Designing a nanobody against GroES

The target is the co-chaperonin GroES from Acaryochloris.

Target sequence: MSTLTLNVSTVSPLGDRVFLKVNRAEEKTAGGILMPDTAQEKSQVGKVVSVGPGLRSGNGSYAPIDVQVGDQVLYAKYSGTDIKLGNEDYVLTKAQDILAIVT

Starting nanobody, numbered sequentially along the chain: QVQLVESGGGLVQPGGSLRLSCAASGFTFRTYYMGWFRQDPGKEREFVAALGRLRGNTAYADSVKGRFTISRDNAKNTLYLQMNNPKPEDTAVYYCARIRVTGNYPPNYEADYWGQGTQVTVSS

A model of the two together, with the target as the first chain:
Amino acid sequence: MSTLTLNVSTVSPLGDRVFLKVNRAEEKTAGGILMPDTAQEKSQVGKVVSVGPGLRSGNGSYAPIDVQVGDQVLYAKYSGTDIKLGNEDYVLTKAQDILAIVT
Amino acid sequence: QVQLVESGGGLVQPGGSLRLSCAASGFTFRTYYMGWFRQDPGKEREFVAALGRLRGNTAYADSVKGRFTISRDNAKNTLYLQMNNPKPEDTAVYYCARIRVTGNYPPNYEADYWGQGTQVTVSS
Repeated sequence: MSTLTLNVSTVSPLGDRVFLKVNRAEEKTAGGILMPDTAQEKSQVGKVVSVGPGLRSGNGSYAPIDVQVGDQVLYAKYSGTDIKLGNEDYVLTKAQDILAIVT
Repeated sequence: QVQLVESGGGLVQPGGSLRLSCAASGFTFRTYYMGWFRQDPGKEREFVAALGRLRGNTAYADSVKGRFTISRDNAKNTLYLQMNNPKPEDTAVYYCARIRVTGNYPPNYEADYWGQGTQVTVSS
């Protein structure tokens, strides 16, 4: 491996982490009017890109990750770690911070 | 007050079946991961099964895979464990647990509330 290139396919969440592609509010404006970044609130909706293996207890059990790749999810505002890859916004968040599946 | 009350335990023959129930109250049942654990006398509690809160994904201990099924009925605030083809080694006190994921680094899962347990005895 001569060069490390970071992209969505090279991020593998650990533990209970879930990697989401963020739906930005400006991309959702039906009228085509873009909101300025300074007036835009962080979206609480994202698409699951990858999931971690789940949490483990000390006796070898684990809690399963309760979403799957492709799910549209509502997640807690201001949760997780924001990650920008290219022109796309992602968030690495905990499964517990996912509030609902929007199918 | 959070309460978890197990029922349905008893004596069962190998190859038979038994269904355990766990009535939950005092919290919003449908928003929590839930699980079953079991304990032999003198040993640590052992994971049996867990059930998610969204898609309802499941996890099972290898020793019970294909024989036990965890499920829930959110309208009745009840968790179930269907025990098919039990073996003598499945004899234990079975506990219903509410599972909380801590935000501490590193993250852990833990049972933060337990029921009082129900005895399952598989004759041999």

Every structure here is computed, and every statement about binding is inferred from those structures, with nothing measured.

1. The mutant L54F+P107M+Y109V is expected to be a weaker binder than the starting design. It enlarges a hydrophobic side chain in CDR2, while CDR3 gives up a rigid proline and an aromatic ring. Neither this mutant nor the start can be placed reliably on the target, so there are no trustworthy contacts to compare. The start remains the running best.

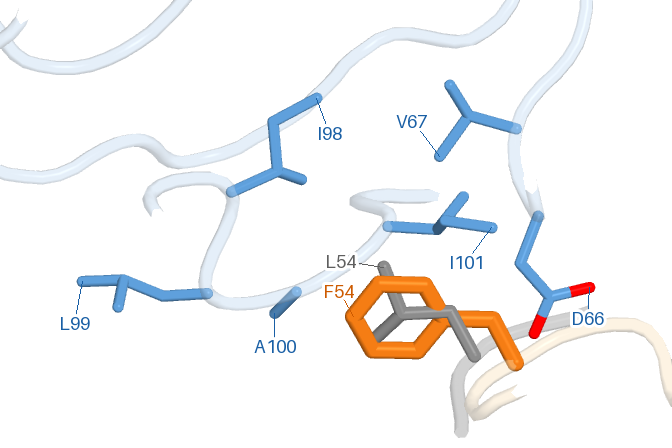
The binder's L54F beside target D66, V67 and I98 to I101, with the old side chain in gray, the new one in orange and target residues in blue. These views use one predicted model apiece and draw its polar contacts as dashes; the discussion ignores those that don't recur across predictions.

2. With R53N+R55N, the prediction is for weaker binding. Both CDR2 arginines become short, neutral amides, which can still form hydrogen bonds but cannot make salt bridges. Losing positive charge might matter, but the binding position is too uncertain to show it, and the replacements are dropped.

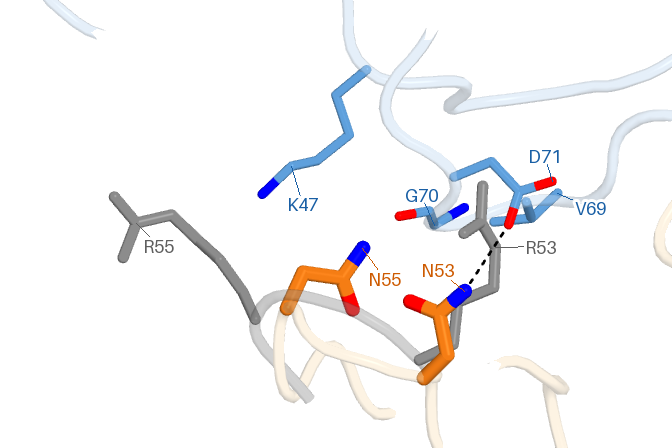
R53N+R55N near target K47, V69, G70 and D71, with the old binder laid onto the new pose.

3. Y33I+N57R is expected to bind more weakly than the start. An aromatic residue in CDR1 becomes a branched aliphatic one, and CDR2 gains a long, positively charged side chain. No dependable complex emerges, so the result cannot be traced to either replacement.

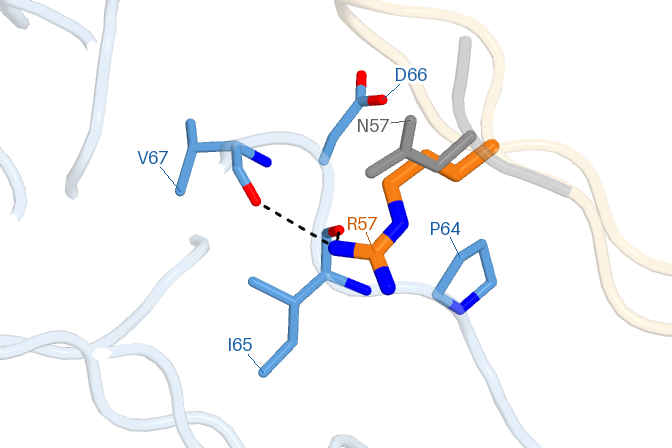
The binder's N57R with target P64, I65, D66 and V67.

4. For G52L+N57D+G103D, the expected result is a weaker binder. Replacing glycines in CDR2 and CDR3 adds bulk and restricts the backbone, and the aspartates add negative charge. Any of these could disturb the loops, but the model does not settle on a binding position that would tell us which.

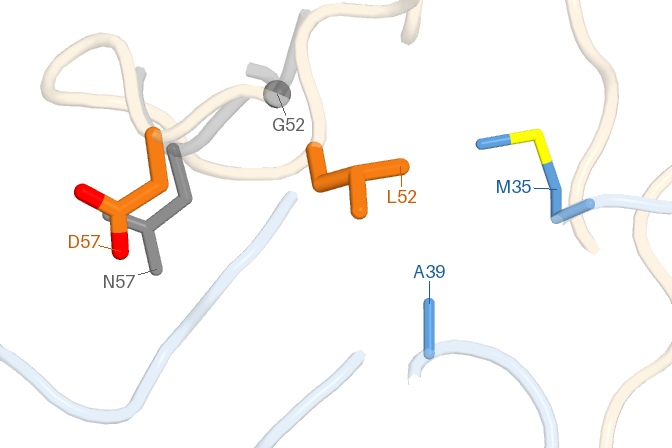
G52L and N57D near target M35 and A39, with the old binder laid onto the new pose.

5. L54S+V101G lowers the predicted binding strength. The mutant removes hydrophobic side chains from CDR2 and CDR3, leaving less nonpolar surface to bury. That is a possible cost, although the placement on the target is again unreliable. The start is kept.

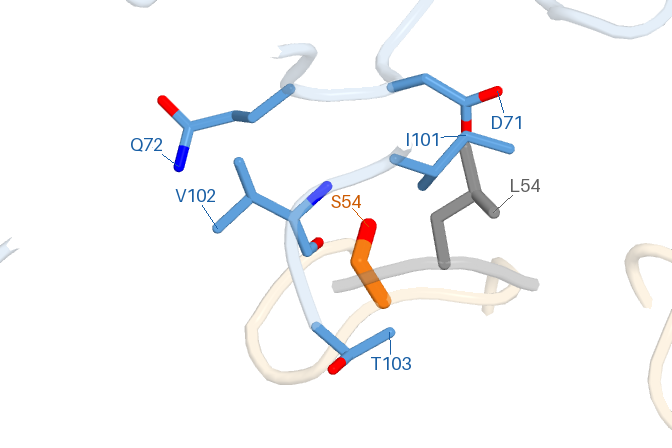
L54S near target D71, Q72, I101, V102 and T103, with the old binder laid onto the new pose.

6. The mutant Y33K+A59V is expected to be weaker than the start. It puts a flexible, charged lysine in CDR1 and a slightly larger hydrophobic residue in CDR2. With no credible docking before or after, contacts offer no explanation.

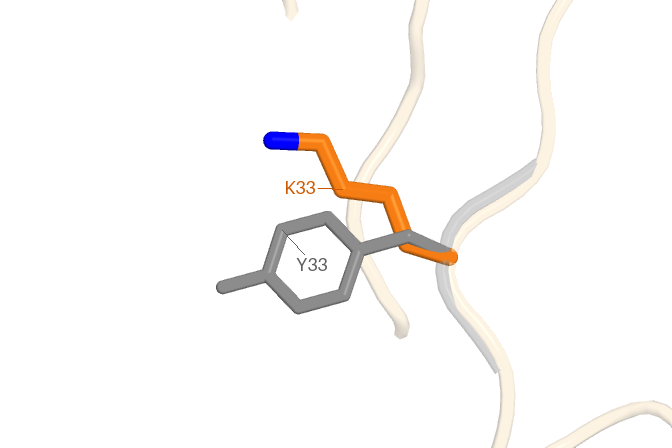
Y33K with the old binder laid onto the new pose and no target residue close enough to draw.

7. Y33M+R55H+T58F gives a weaker predicted binder. CDR1 exchanges tyrosine for methionine, while CDR2 trades an arginine for a shorter, mostly neutral histidine and a threonine for a bulky ring. The complex remains unresolved, and the running best is still the starting sequence.

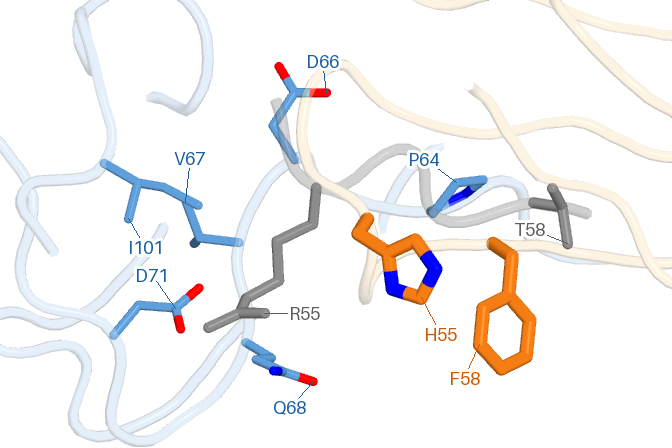
R55H and T58F with target P64, D66, V67, Q68, D71 and I101.

8. P106D+N108P is expected to be a stronger binder, and it becomes the running best. The nanobody now has a well-defined position on the target. In CDR3, the new D106 rests against target S57, and the new P108 lies against target S57 and S61, both strand residues. The pair effectively moves a proline two places along the loop. Since proline restricts backbone shape, this may help CDR3 fit the strands, but the two replacements arrive together and share the credit.

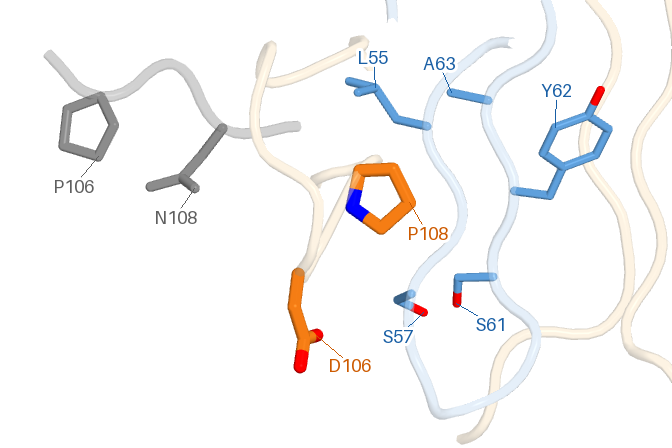
P106D+N108P with target L55, S57, S61, Y62 and A63, the old binder being laid onto the new pose.

9. With Y105K+Y109W, binding is predicted to be far weaker than for the running best. Before the change, the binder's Y105 leans on target L55 and forms a backbone-to-backbone hydrogen bond with target S57. The binder's Y109 covers target Y62 and A63 and hydrogen-bonds to the backbone of Y62. Afterwards the complex can no longer be placed reliably. Changing both aromatic residues may unsettle CDR3 in this background, though the result does not show that either replacement is harmful alone. The mutant is discarded.

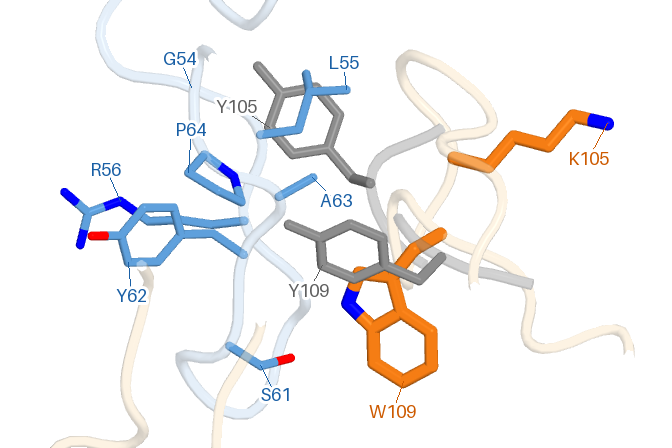
Y105K+Y109W with target G54 to R56 and S61 to P64.

10. N57V+Y105K is expected to bind more strongly and takes over as the running best. In CDR2, N57 had touched target D66 and hydrogen-bonded to the backbone of target I65. V57 gives up that bond but adds contact with target P64, whose nonpolar ring suits a small hydrophobic neighbour. It still touches D66 and keeps the bond from its own backbone to that residue. In CDR3, K105 only grazes target S57, without the tyrosine's hold on target L55.

The interface also shifts elsewhere. The binder's V101 reaches target L55, its D106 hydrogen-bonds to target S57, and its R53 bonds to the backbone of target A95. Meanwhile, binder F47, R55 and A59 lose contact with target S61, V67 and Y62, respectively. Valine against proline is a plausible source of the gain, but it is not isolated. Y105K also appeared in mutant 9, so that loss cannot simply be blamed on lysine.

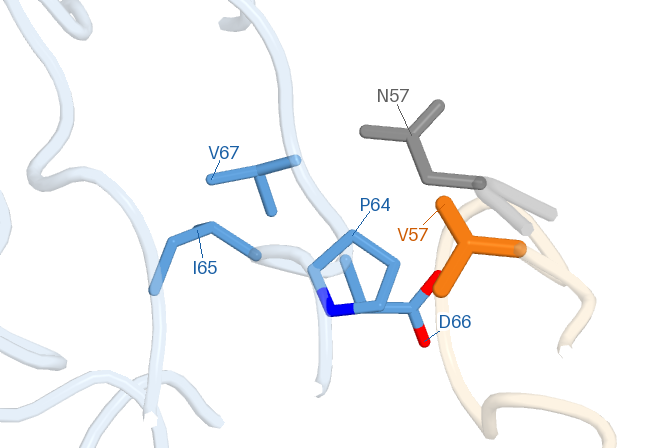
The binder's N57V with target P64, I65, D66 and V67.

11. The mutant R55H+D106P+P108G is expected to be a much weaker binder. In the running best, the binder's R55 forms a salt bridge with target D71, lies along target D66, Q68 and I101, and hydrogen-bonds to D66 through its backbone. The binder's D106 hydrogen-bonds to target S57 and N59, and its P108 sits against target L55, Y62 and A63. The mutant has no reliable binding position. Histidine lacks the reach and steady charge of arginine, proline cannot make aspartate's side-chain bonds, and glycine removes both ring and rigidity. Any of these might account for the loss, and none is kept.

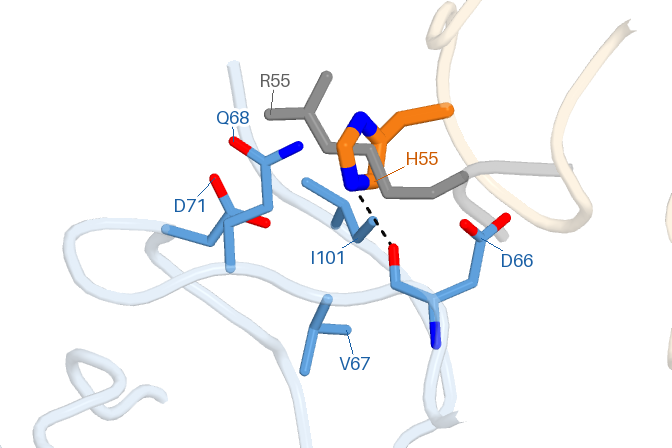
The binder's R55H with target D66, V67, Q68, D71 and I101.

12. Y33S+P107E+Y109W yields a far stronger predicted binder and is the new running best. The binder's Y33 had only brushed target P64 and D66, and its P107 had only brushed target S57. Neither S33 nor E107 makes a lasting target contact. The clearest change is at binder position 109, where tyrosine had been touching only target A63. Tryptophan spans target Y62 and A63 and hydrogen-bonds to the backbone of Y62, a job that suits its broad ring and NH donor.

Elsewhere, the binder's V101 moves from target L55 and A63 to the helical Q96, which also takes a hydrogen bond from the backbone of binder G103. Binder R55 regains target V67, while binder D106 loses its bond to target S57. W109 is a tempting explanation, but S33 and E107 could contribute through loop shape. This design carries both replacements of mutant 9, so their effect appears to depend on the surrounding sequence.

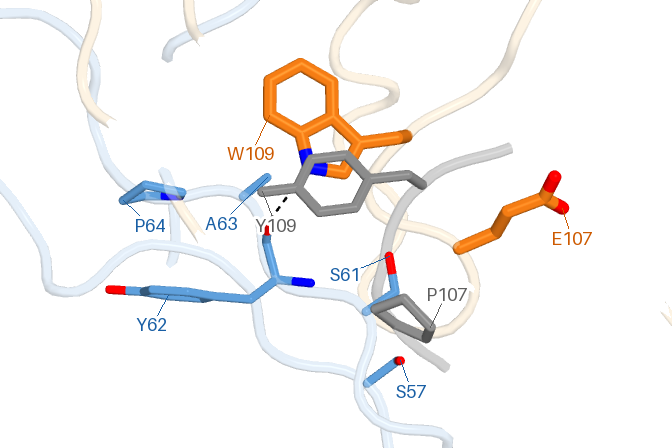
P107E and Y109W with target S57, S61, Y62, A63 and P64.

13. For L54M+T58D, the prediction is a large drop in binding strength. In the running best, the binder's L54 nestles against target D66, V67, A100 and I101, with its backbone hydrogen-bonded to D66. The binder's T58 just skims target P64. The mutant loses its well-defined placement. Methionine may fit this largely hydrophobic patch less well than branched leucine, or the new aspartate may be unwelcome near the acidic target D66. The two possibilities cannot be separated, and the running best stands.

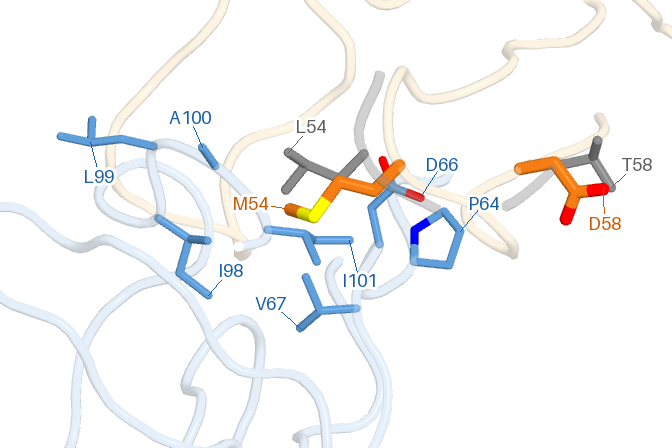
L54M+T58D with target P64, D66, V67 and I98 to I101, the mutant being laid onto the earlier design's pose.

14. L54F+K105S is expected to be a far weaker binder than the running best. The binder's F54 keeps the leucine's contacts and backbone bond, and extends to target I98 and L99. The binder's K105 had lightly touched target L55, R56 and S57, whereas S105 has no persistent contact. Binder R55 also slips away from target V67. These modest changes do not explain so large a loss. The ring may crowd CDR2, or the lysine may matter more than its light contacts suggest. Touching more of the target does not guarantee better predicted binding, and the mutant is set aside.

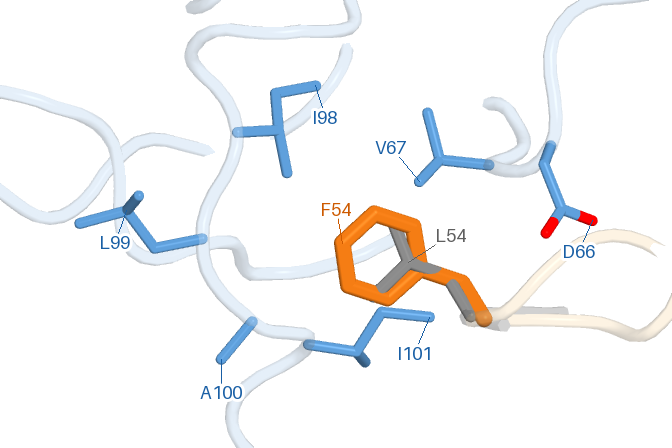
The binder's L54F with target D66, V67 and I98 to I101.

15. With V57L+P108L, the nanobody is expected to bind much more weakly. The binder's L57 keeps valine's contacts with target P64 and D66, including the backbone bond. At binder position 108, proline had touched target L55, S57, S61 and A63, and leucine exchanges S57 for target R56 and Y62. The neighbouring binder W109 no longer lies against target Y62. One reading is that the larger, more flexible L108 displaces the tryptophan, though a cost from L57 cannot be excluded. Neither replacement is carried forward.

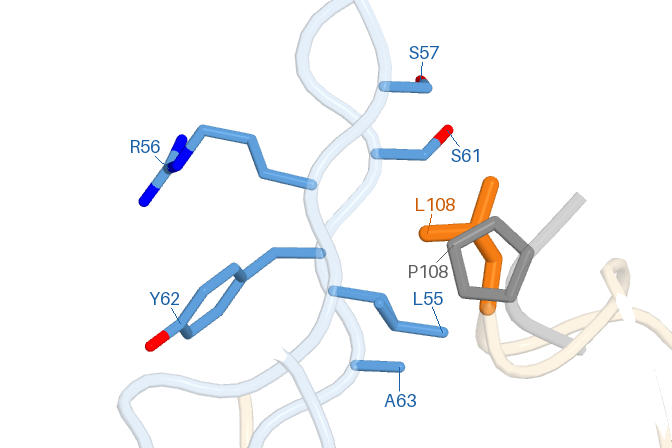
The binder's P108L with target L55, R56, S57, S61, Y62 and A63.

16. G56N+V57Q+A59L gives a far weaker predicted binder. In the running best, the backbones of binder G56 and V57 hydrogen-bond to target D66. V57 also touches target P64, and the binder's A59 fits against target Y62 and P64. Once all three side chains are enlarged, no reliable complex is found. This part of CDR2 probably lies too close to the target for the added bulk, and glycine may allow a turn that asparagine does not. The running best is unchanged.

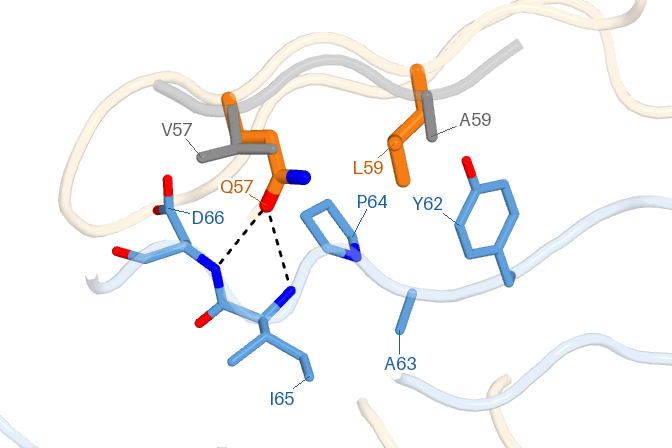
V57Q and A59L with target Y62, A63, P64, I65 and D66.

The best design overall is mutant 12, which differs from the start by Y33S+N57V+Y105K+P106D+P107E+N108P+Y109W. It is expected to be a far stronger binder than the start, and its interface is predicted with confidence.

Final sequence: QVQLVESGGGLVQPGGSLRLSCAASGFTFRTYSMGWFRQDPGKEREFVAALGRLRGVTAYADSVKGRFTISRDNAKNTLYLQMNNPKPEDTAVYYCARIRVTGNKDEPWEADYWGQGTQVTVSS

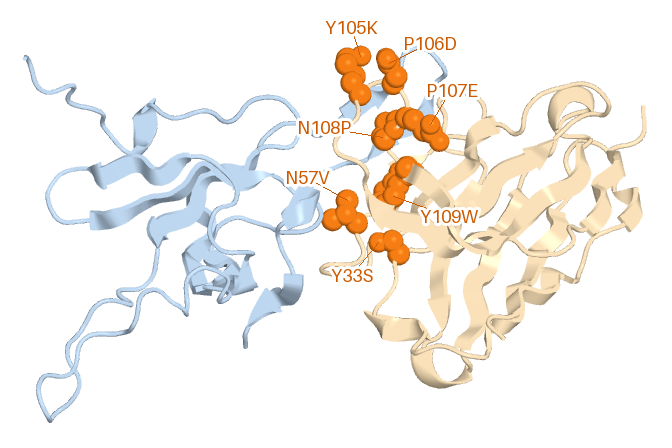
The whole final complex, with the target in pale blue, the binder in pale orange and the side chains that differ from the start as orange spheres.

The predictions favor a CDR2 that wraps around the target's loop residue D66, hydrogen-bonding to it through the backbone of binder residues 53 to 57. On the binder, they favor leucine at 54 for target V67, A100 and I101, and a long, positive arginine at 55 for target D71. Binder R53 adds bonds to the backbone of target I98 and L99. Compact residues suit the rest of this loop, with glycine at 56, valine at 57 against target P64, and alanine at 59 against target Y62 and P64.

In CDR3, the predictions favor a rigid proline at 108 against target L55, S57, S61 and A63, followed by a large aromatic hydrogen-bond donor, tryptophan at 109, for target Y62 and A63. Binder V101 and G103 meet target Q96. The framework contributes F47 against target S61 and an acidic D62 that pairs with target R56.

The predictions argue against exchanging the binder's L54, shortening its R55, enlarging its residues 56 to 59 or giving up its P108. Every mutant combines several replacements, so these preferences are best supported as combinations and are less certain for any single position.